# Mutating a minibinder against the toxin RelE

The target is the addiction module toxin RelE from the Patescibacteria group, possibly a single domain of it: MTYQIQVQKSAKKQLDKIPSIYRSKIGKAIDSLAFDPFQGKKLEGELRGNYSIRVWPYRIIYQIYKKELIVLIIEVGHRQGIY

The starting design is a 94-residue minibinder: NDKAYYRLLRKVLRVAKKALSLAEKGKFDEALKVIKDLIRKNPNLSVPVYFFLANVFVFAKSEKYVEKYLSWIRSIGKPKVADKVAKRLKKMRE

The site includes the target's helical residues K28, D31, S32, F35, F38, Q39 and K66, and its loop residues M1, T2, D36, G40 and K42. Binder helices 1, 3 and 5 face it. Every structure and outcome here is a computational prediction, with no experimental measurement behind it.

All mutations are in the binder. Each variant is built from and compared with the reference, the best design so far.

## 1. R88S

Would R88S, in helix 5, make the binder better?

Result: Probably, yes, and it becomes the reference. Arginine forms a salt bridge with target D36 and lies against target F38 and Q39. Serine keeps just a hydrogen bond to D36. A short polar group may satisfy the aspartate without the cost of immobilizing a long, flexible side chain.

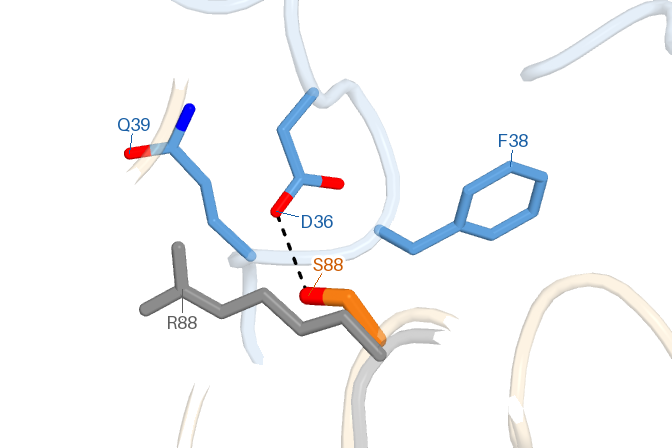
R88S beside target D36, F38 and Q39, with the old side chain gray, the new one orange and target residues blue. The close-ups each come from a single predicted structure, whose polar contacts are dashed; some don't hold up in repeat predictions, and the text doesn't count them.

## 2. K33E

Does K33E, in helix 2, make a better or a worse binder?

Result: Neither; predicted binding stays comparable, so K33 remains. Neither lysine nor glutamate contacts the target steadily, which may be why reversing the charge matters little.

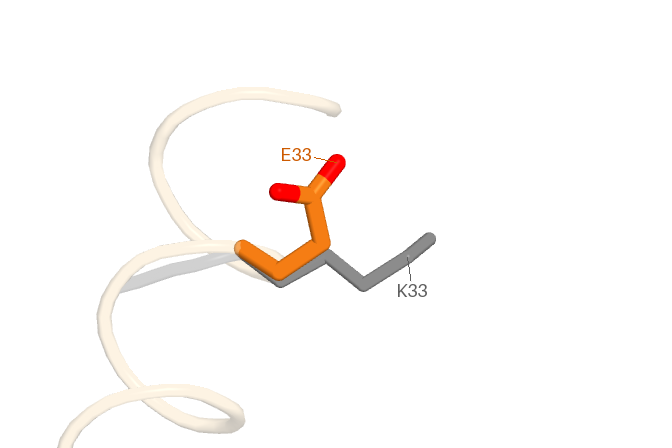
K33E, with no target residue near enough to draw.

## 3. Y5F+P48M

Does Y5F+P48M, in helices 1 and 3, qualify as an improvement?

Result: It doesn't; predicted binding goes down, and the reference stands. Phenylalanine rests against target K28 as tyrosine does. Methionine keeps proline's contact with target S32 but trades D36 for F35. Losing proline's rigidity could matter, though neither mutation is tested alone.

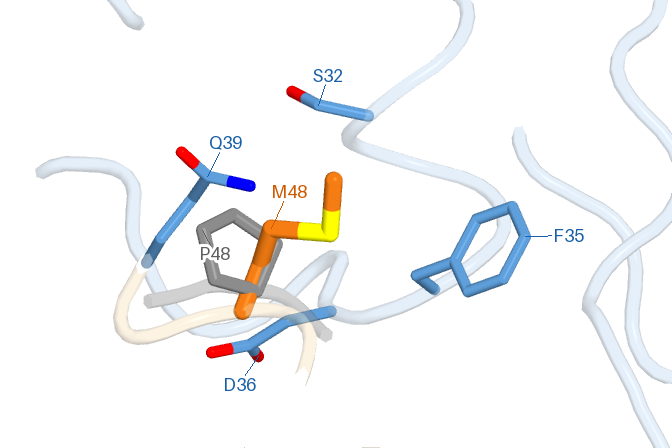
P48M with target S32, F35, D36 and Q39.

## 4. L13F+F51K

Is L13F+F51K, in helices 1 and 3, likely to strengthen binding?

Result: No, it probably weakens it greatly, and the variant is dropped. In the reference, L13 meets target F35, while F51 spans target F35, D36 and F38. The variant has no reliably modelled pose. A charge amid those aromatic rings is a plausible problem, as is extra bulk at 13.

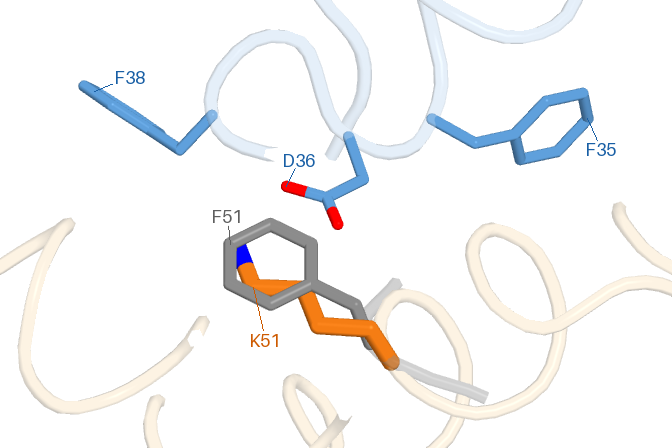
F51K with target F35, D36 and F38.

## 5. L13W+A16I

With L13W+A16I in helix 1, does the binder hold the target any differently?

Result: Yes, it is predicted to lose much of its hold, so neither mutation is kept. L13 sits against target F35 and A16 only grazes target M1. Enlarging both may crowd this surface, but the variant's placement is too uncertain to show how.

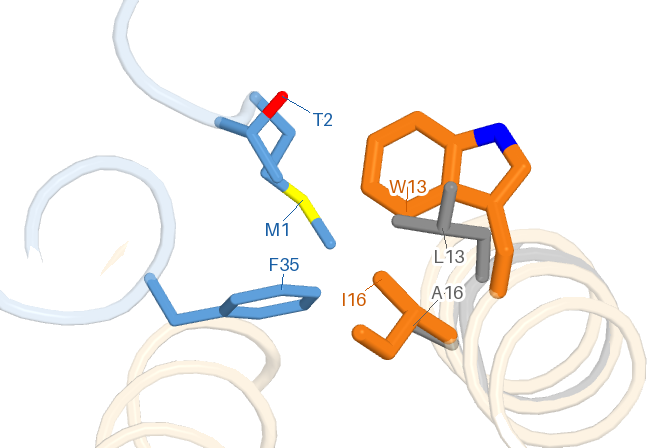
L13W+A16I overlaid on the reference pose, with target M1, T2 and F35.

## 6. S88R+K91E

Does S88R+K91E, in helix 5, make the association less stable?

Result: Yes, the modelled association is far less stable, and the reference stays. Arginine restores the salt bridge to target D36 but undoes the mutation favored in variant 1. K91 donates hydrogen bonds to the backbone of target F38 and G40, which a charged glutamate cannot do. E91 still touches F38, and its backbone bonds to target K66 while that of binder M92 lets go. Both mutations may contribute.

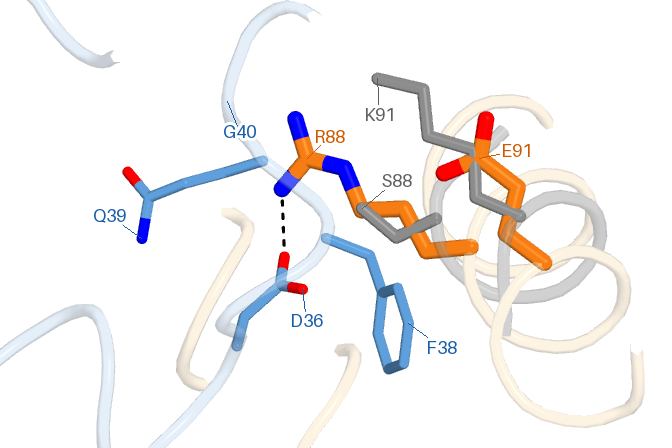
S88R+K91E with target D36, F38, Q39 and G40.

## 7. L13W+K91W

Would L13W+K91W, in helices 1 and 5, make the binder better?

Result: Probably not; it looks far worse and is set aside. W13 meets target T2 in place of F35. W91 touches target F38 and makes a backbone bond to K66, but lysine's bonds to the F38 and G40 backbone disappear. Both positions also change in earlier poor variants, so either could be responsible.

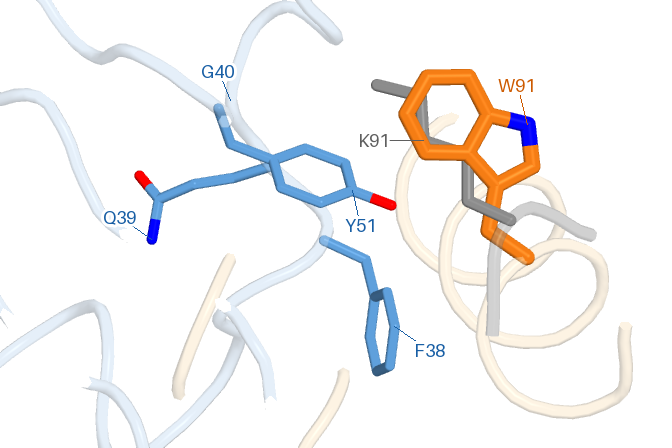
K91W with target F38, Q39, G40 and Y51.

## 8. V34L

Does V34L, in helix 2, turn this into a better or a worse binder?

Result: Neither; the prediction is comparable, and V34 stays. Both side chains lack lasting target contact, and the binder seems to accommodate the extra carbon.

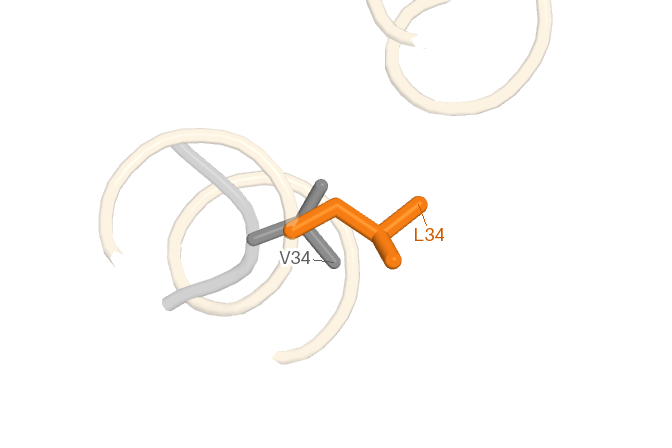
V34L, with no target residue within drawing range.

## 9. F51Y+F59W

If only gains in binding count, does F51Y+F59W, in helix 3, qualify?

Result: It doesn't; predicted binding is flat, so the reference holds. Tyrosine keeps target F35 and D36 but loses F38, and tryptophan meets target M1 as phenylalanine does. Binder E94 also loses its backbone bond to target K66. These aromatic swaps appear tolerable together.

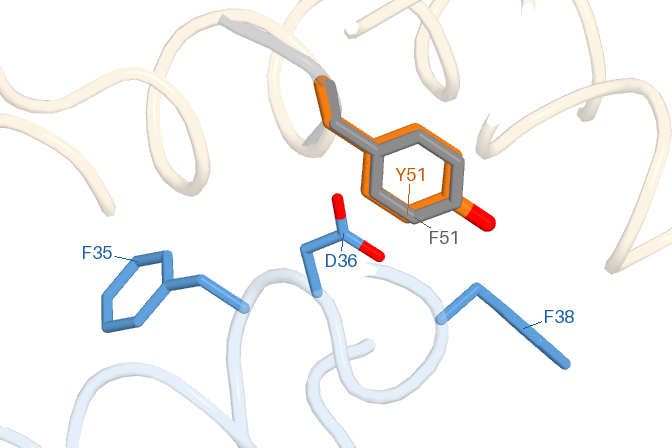
F51Y with target F35, D36 and F38.

## 10. F52Y+E94L

Is F52Y+E94L, in helix 3 and at the C-terminus, likely to strengthen binding?

Result: No, it probably weakens it, and neither is retained. Y52 keeps phenylalanine's contacts with target M1, T2 and F35, but brings a hydroxyl to a largely nonpolar patch. L94 only brushes target K66, losing the backbone hydrogen bond, and removes an acidic side chain near a lysine. Either could cost.

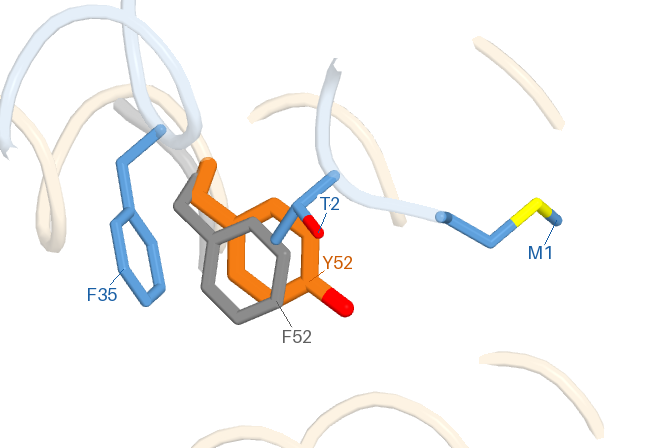
F52Y with target M1, T2 and F35.

## 11. A54L+F59Y

Does A54L+F59Y, in helix 3, change the binder's hold on the target?

Result: Yes, it is expected to hold on better, and this becomes the reference. Position 54 has no steady target contact before or after. F59 lies against target M1, whereas Y59 only skims M1 and L69. The contacts do not explain the gain; leucine might improve the binder's own packing, but its effect is not isolated.

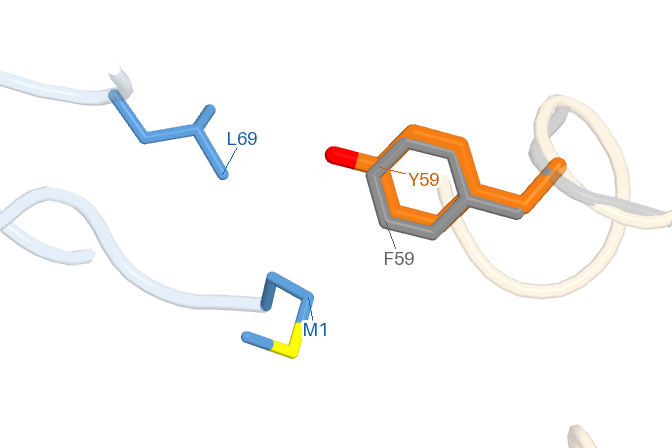
F59Y with target M1 and L69.

## 12. L9I+P48S

Does L9I+P48S, in helices 1 and 3, destabilize the association?

Result: Yes, computed stability falls, and the reference stays. I9 still meets target F35, while S48 keeps target S32 but loses D36. Binder D2, Y6 and L13 lose their links to target K28, D31 and F35, respectively, suggesting that helix 1 seats less well.

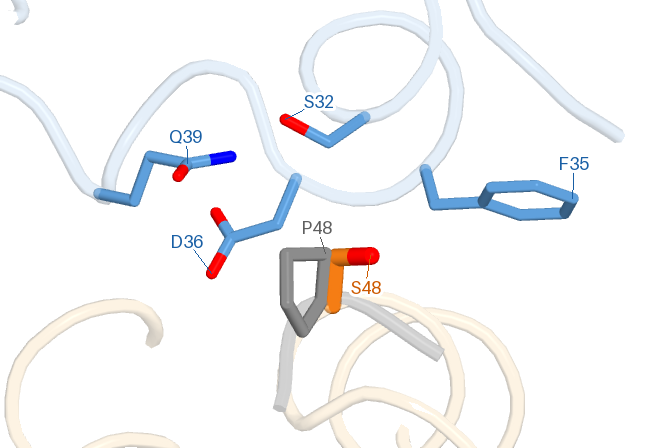
P48S with target S32, F35, D36 and Q39.

## 13. Y5L+Y6H

Would Y5L+Y6H, in helix 1, make the binder better?

Result: Probably not; it looks unchanged and is not adopted. Y5's contact with target K28 and Y6's hydrogen bond to target D31 both vanish. These may be dispensable, or offset by binder P48 reaching target F35 and binder E94 pairing with target K42.

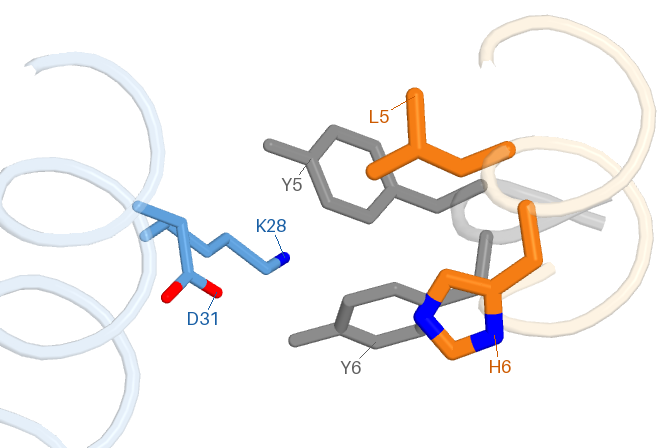
Y5L+Y6H with target K28 and D31.

## 14. V34L

On the present reference, does V34L in helix 2 make a better or a worse binder?

Result: Neither; predicted binding is again comparable, and valine remains. Even with A54L+F59Y in place, position 34 stays out of the interface.

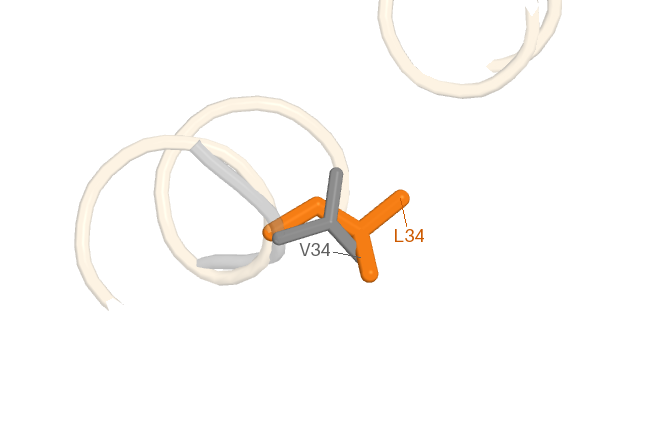
V34L, with no target residue close enough to show.

## 15. L9M

Does L9M, in helix 1, qualify as a gain in binding?

Result: It doesn't; the prediction is flat, so L9 stays. Flexible, nonpolar methionine takes over leucine's contact with target F35. Binder D2 and Y5 release target K28, and L13 releases F35, at little apparent cost.

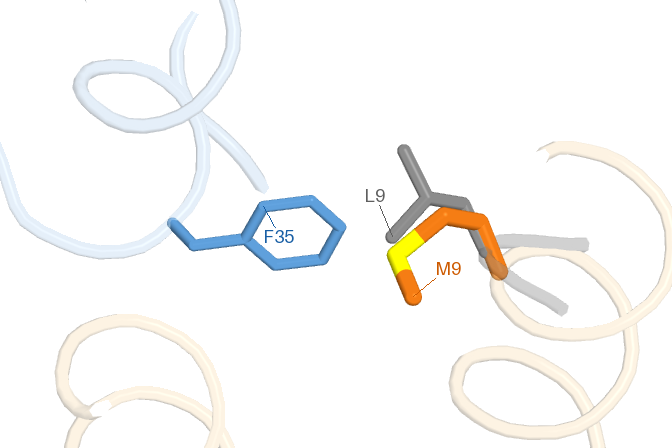
L9M with target F35.

## 16. L9I+F52W

Is L9I+F52W, in helices 1 and 3, likely to strengthen binding?

Result: No, it probably weakens it, and the variant is discarded. I9 still touches target F35, and W52 still touches target M1, T2 and F35, so the contacts offer no explanation. Isoleucine's branching near the backbone may suit the helix poorly, or tryptophan may be too large.

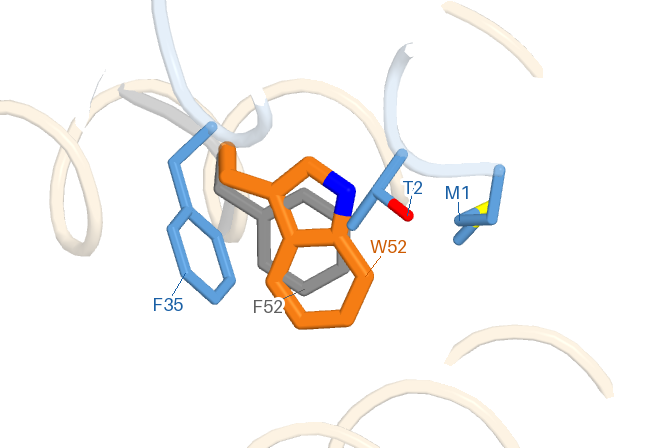
F52W with target M1, T2 and F35.

## 17. A16G+V47P

With A16G+V47P, in helices 1 and 3, does the binder hold on any differently?

Result: Yes, its modelled hold improves, making this the reference. A16 has no steady target contact, and G16 just grazes target M1. Position 47 stays off the target, and binder V49 loses contact with target F35. Glycine might allow a closer approach, or proline might stiffen the start of helix 3, but the contacts settle neither.

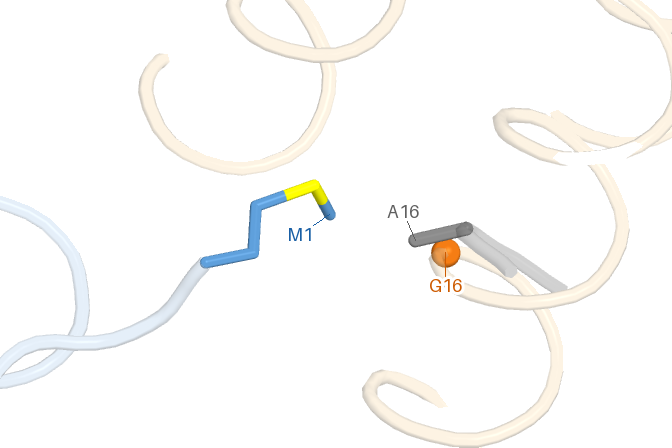
A16G with target M1.

## 18. Y6Q+P48F

Does Y6Q+P48F, in helices 1 and 3, make the association less stable?

Result: No, predicted stability is about the same, and the reference stands. Glutamine's amide preserves the hydrogen bond to target D31. F48 keeps target S32 and adds F35, which binder V12 now touches too. Added contact brings no net gain, and proline at 48 is evidently replaceable in this combination.

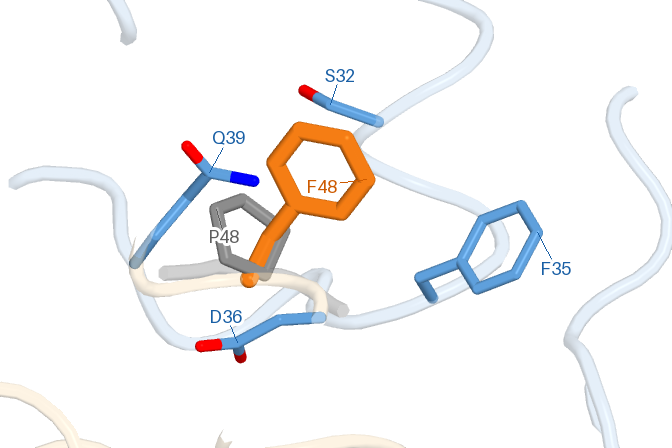
P48F with target S32, F35, D36 and Q39.

## 19. F51Y+M92I

Would F51Y+M92I, in helices 3 and 5, make the binder better?

Result: Probably not; it looks far worse and is not kept. Y51 retains target D36 but loses F38. I92 still touches F38 but lacks methionine's backbone bond to target K66. F51Y is tolerated in variant 9, which casts suspicion on M92I, although the accompanying mutation and the reference differ there.

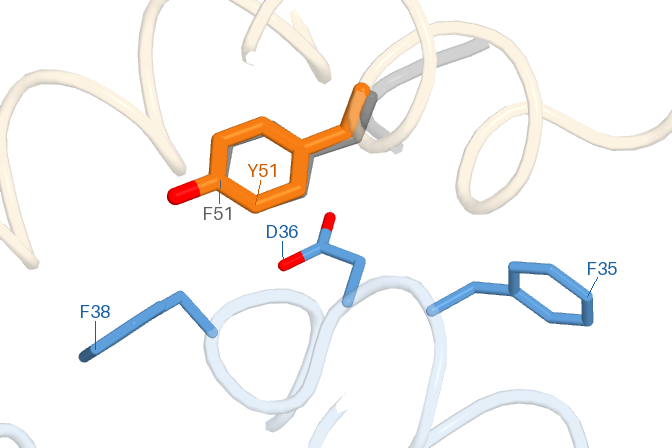
F51Y with target F35, D36 and F38.

## What this target wants

The best design is variant 17, carrying A16G+V47P+A54L+F59Y+R88S. It has a confidently modelled interface and is predicted to bind far better than the start: NDKAYYRLLRKVLRVGKKALSLAEKGKFDEALKVIKDLIRKNPNLSPPVYFFLLNVFVYAKSEKYVEKYLSWIRSIGKPKVADKVAKSLKKMRE

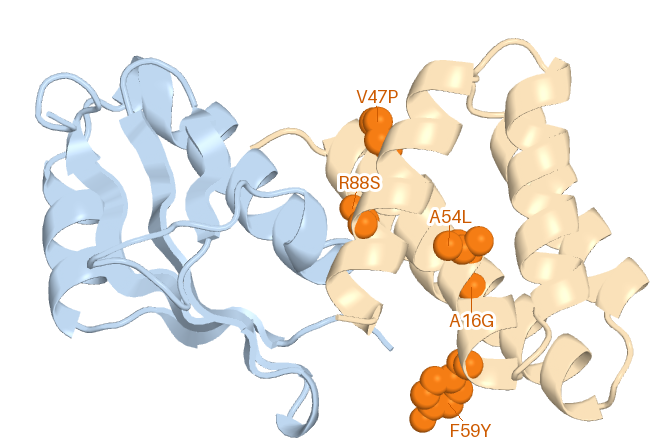
The final complex, with the target pale blue, the binder pale orange and side chains that differ from the start as orange spheres.

The predictions favor nonpolar cover for the target's exposed hydrophobic residues. Binder L9, L13 and F52 surround target F35, binder F51 and M92 meet target F38, and binder L20 and F52 meet target M1. Leucine or methionine suits position 9, and phenylalanine is the best-supported choice at 51 and 52.

Among polar contacts, they favor serine over arginine at 88, facing target D36, and lysine at 91, bonding to the backbone of target F38 and G40. Binder E94 pairs with target K42, while the contacts at 5 and 6 look more negotiable. G16 with P47, and L54 with Y59, help as pairs despite little direct contact.

The predictions argue against aromatic bulk at 13, lysine at 51, tyrosine or tryptophan at 52, isoleucine at 9 or 92, and replacing K91. Each warning comes from paired mutations, so the individual blame remains an inference.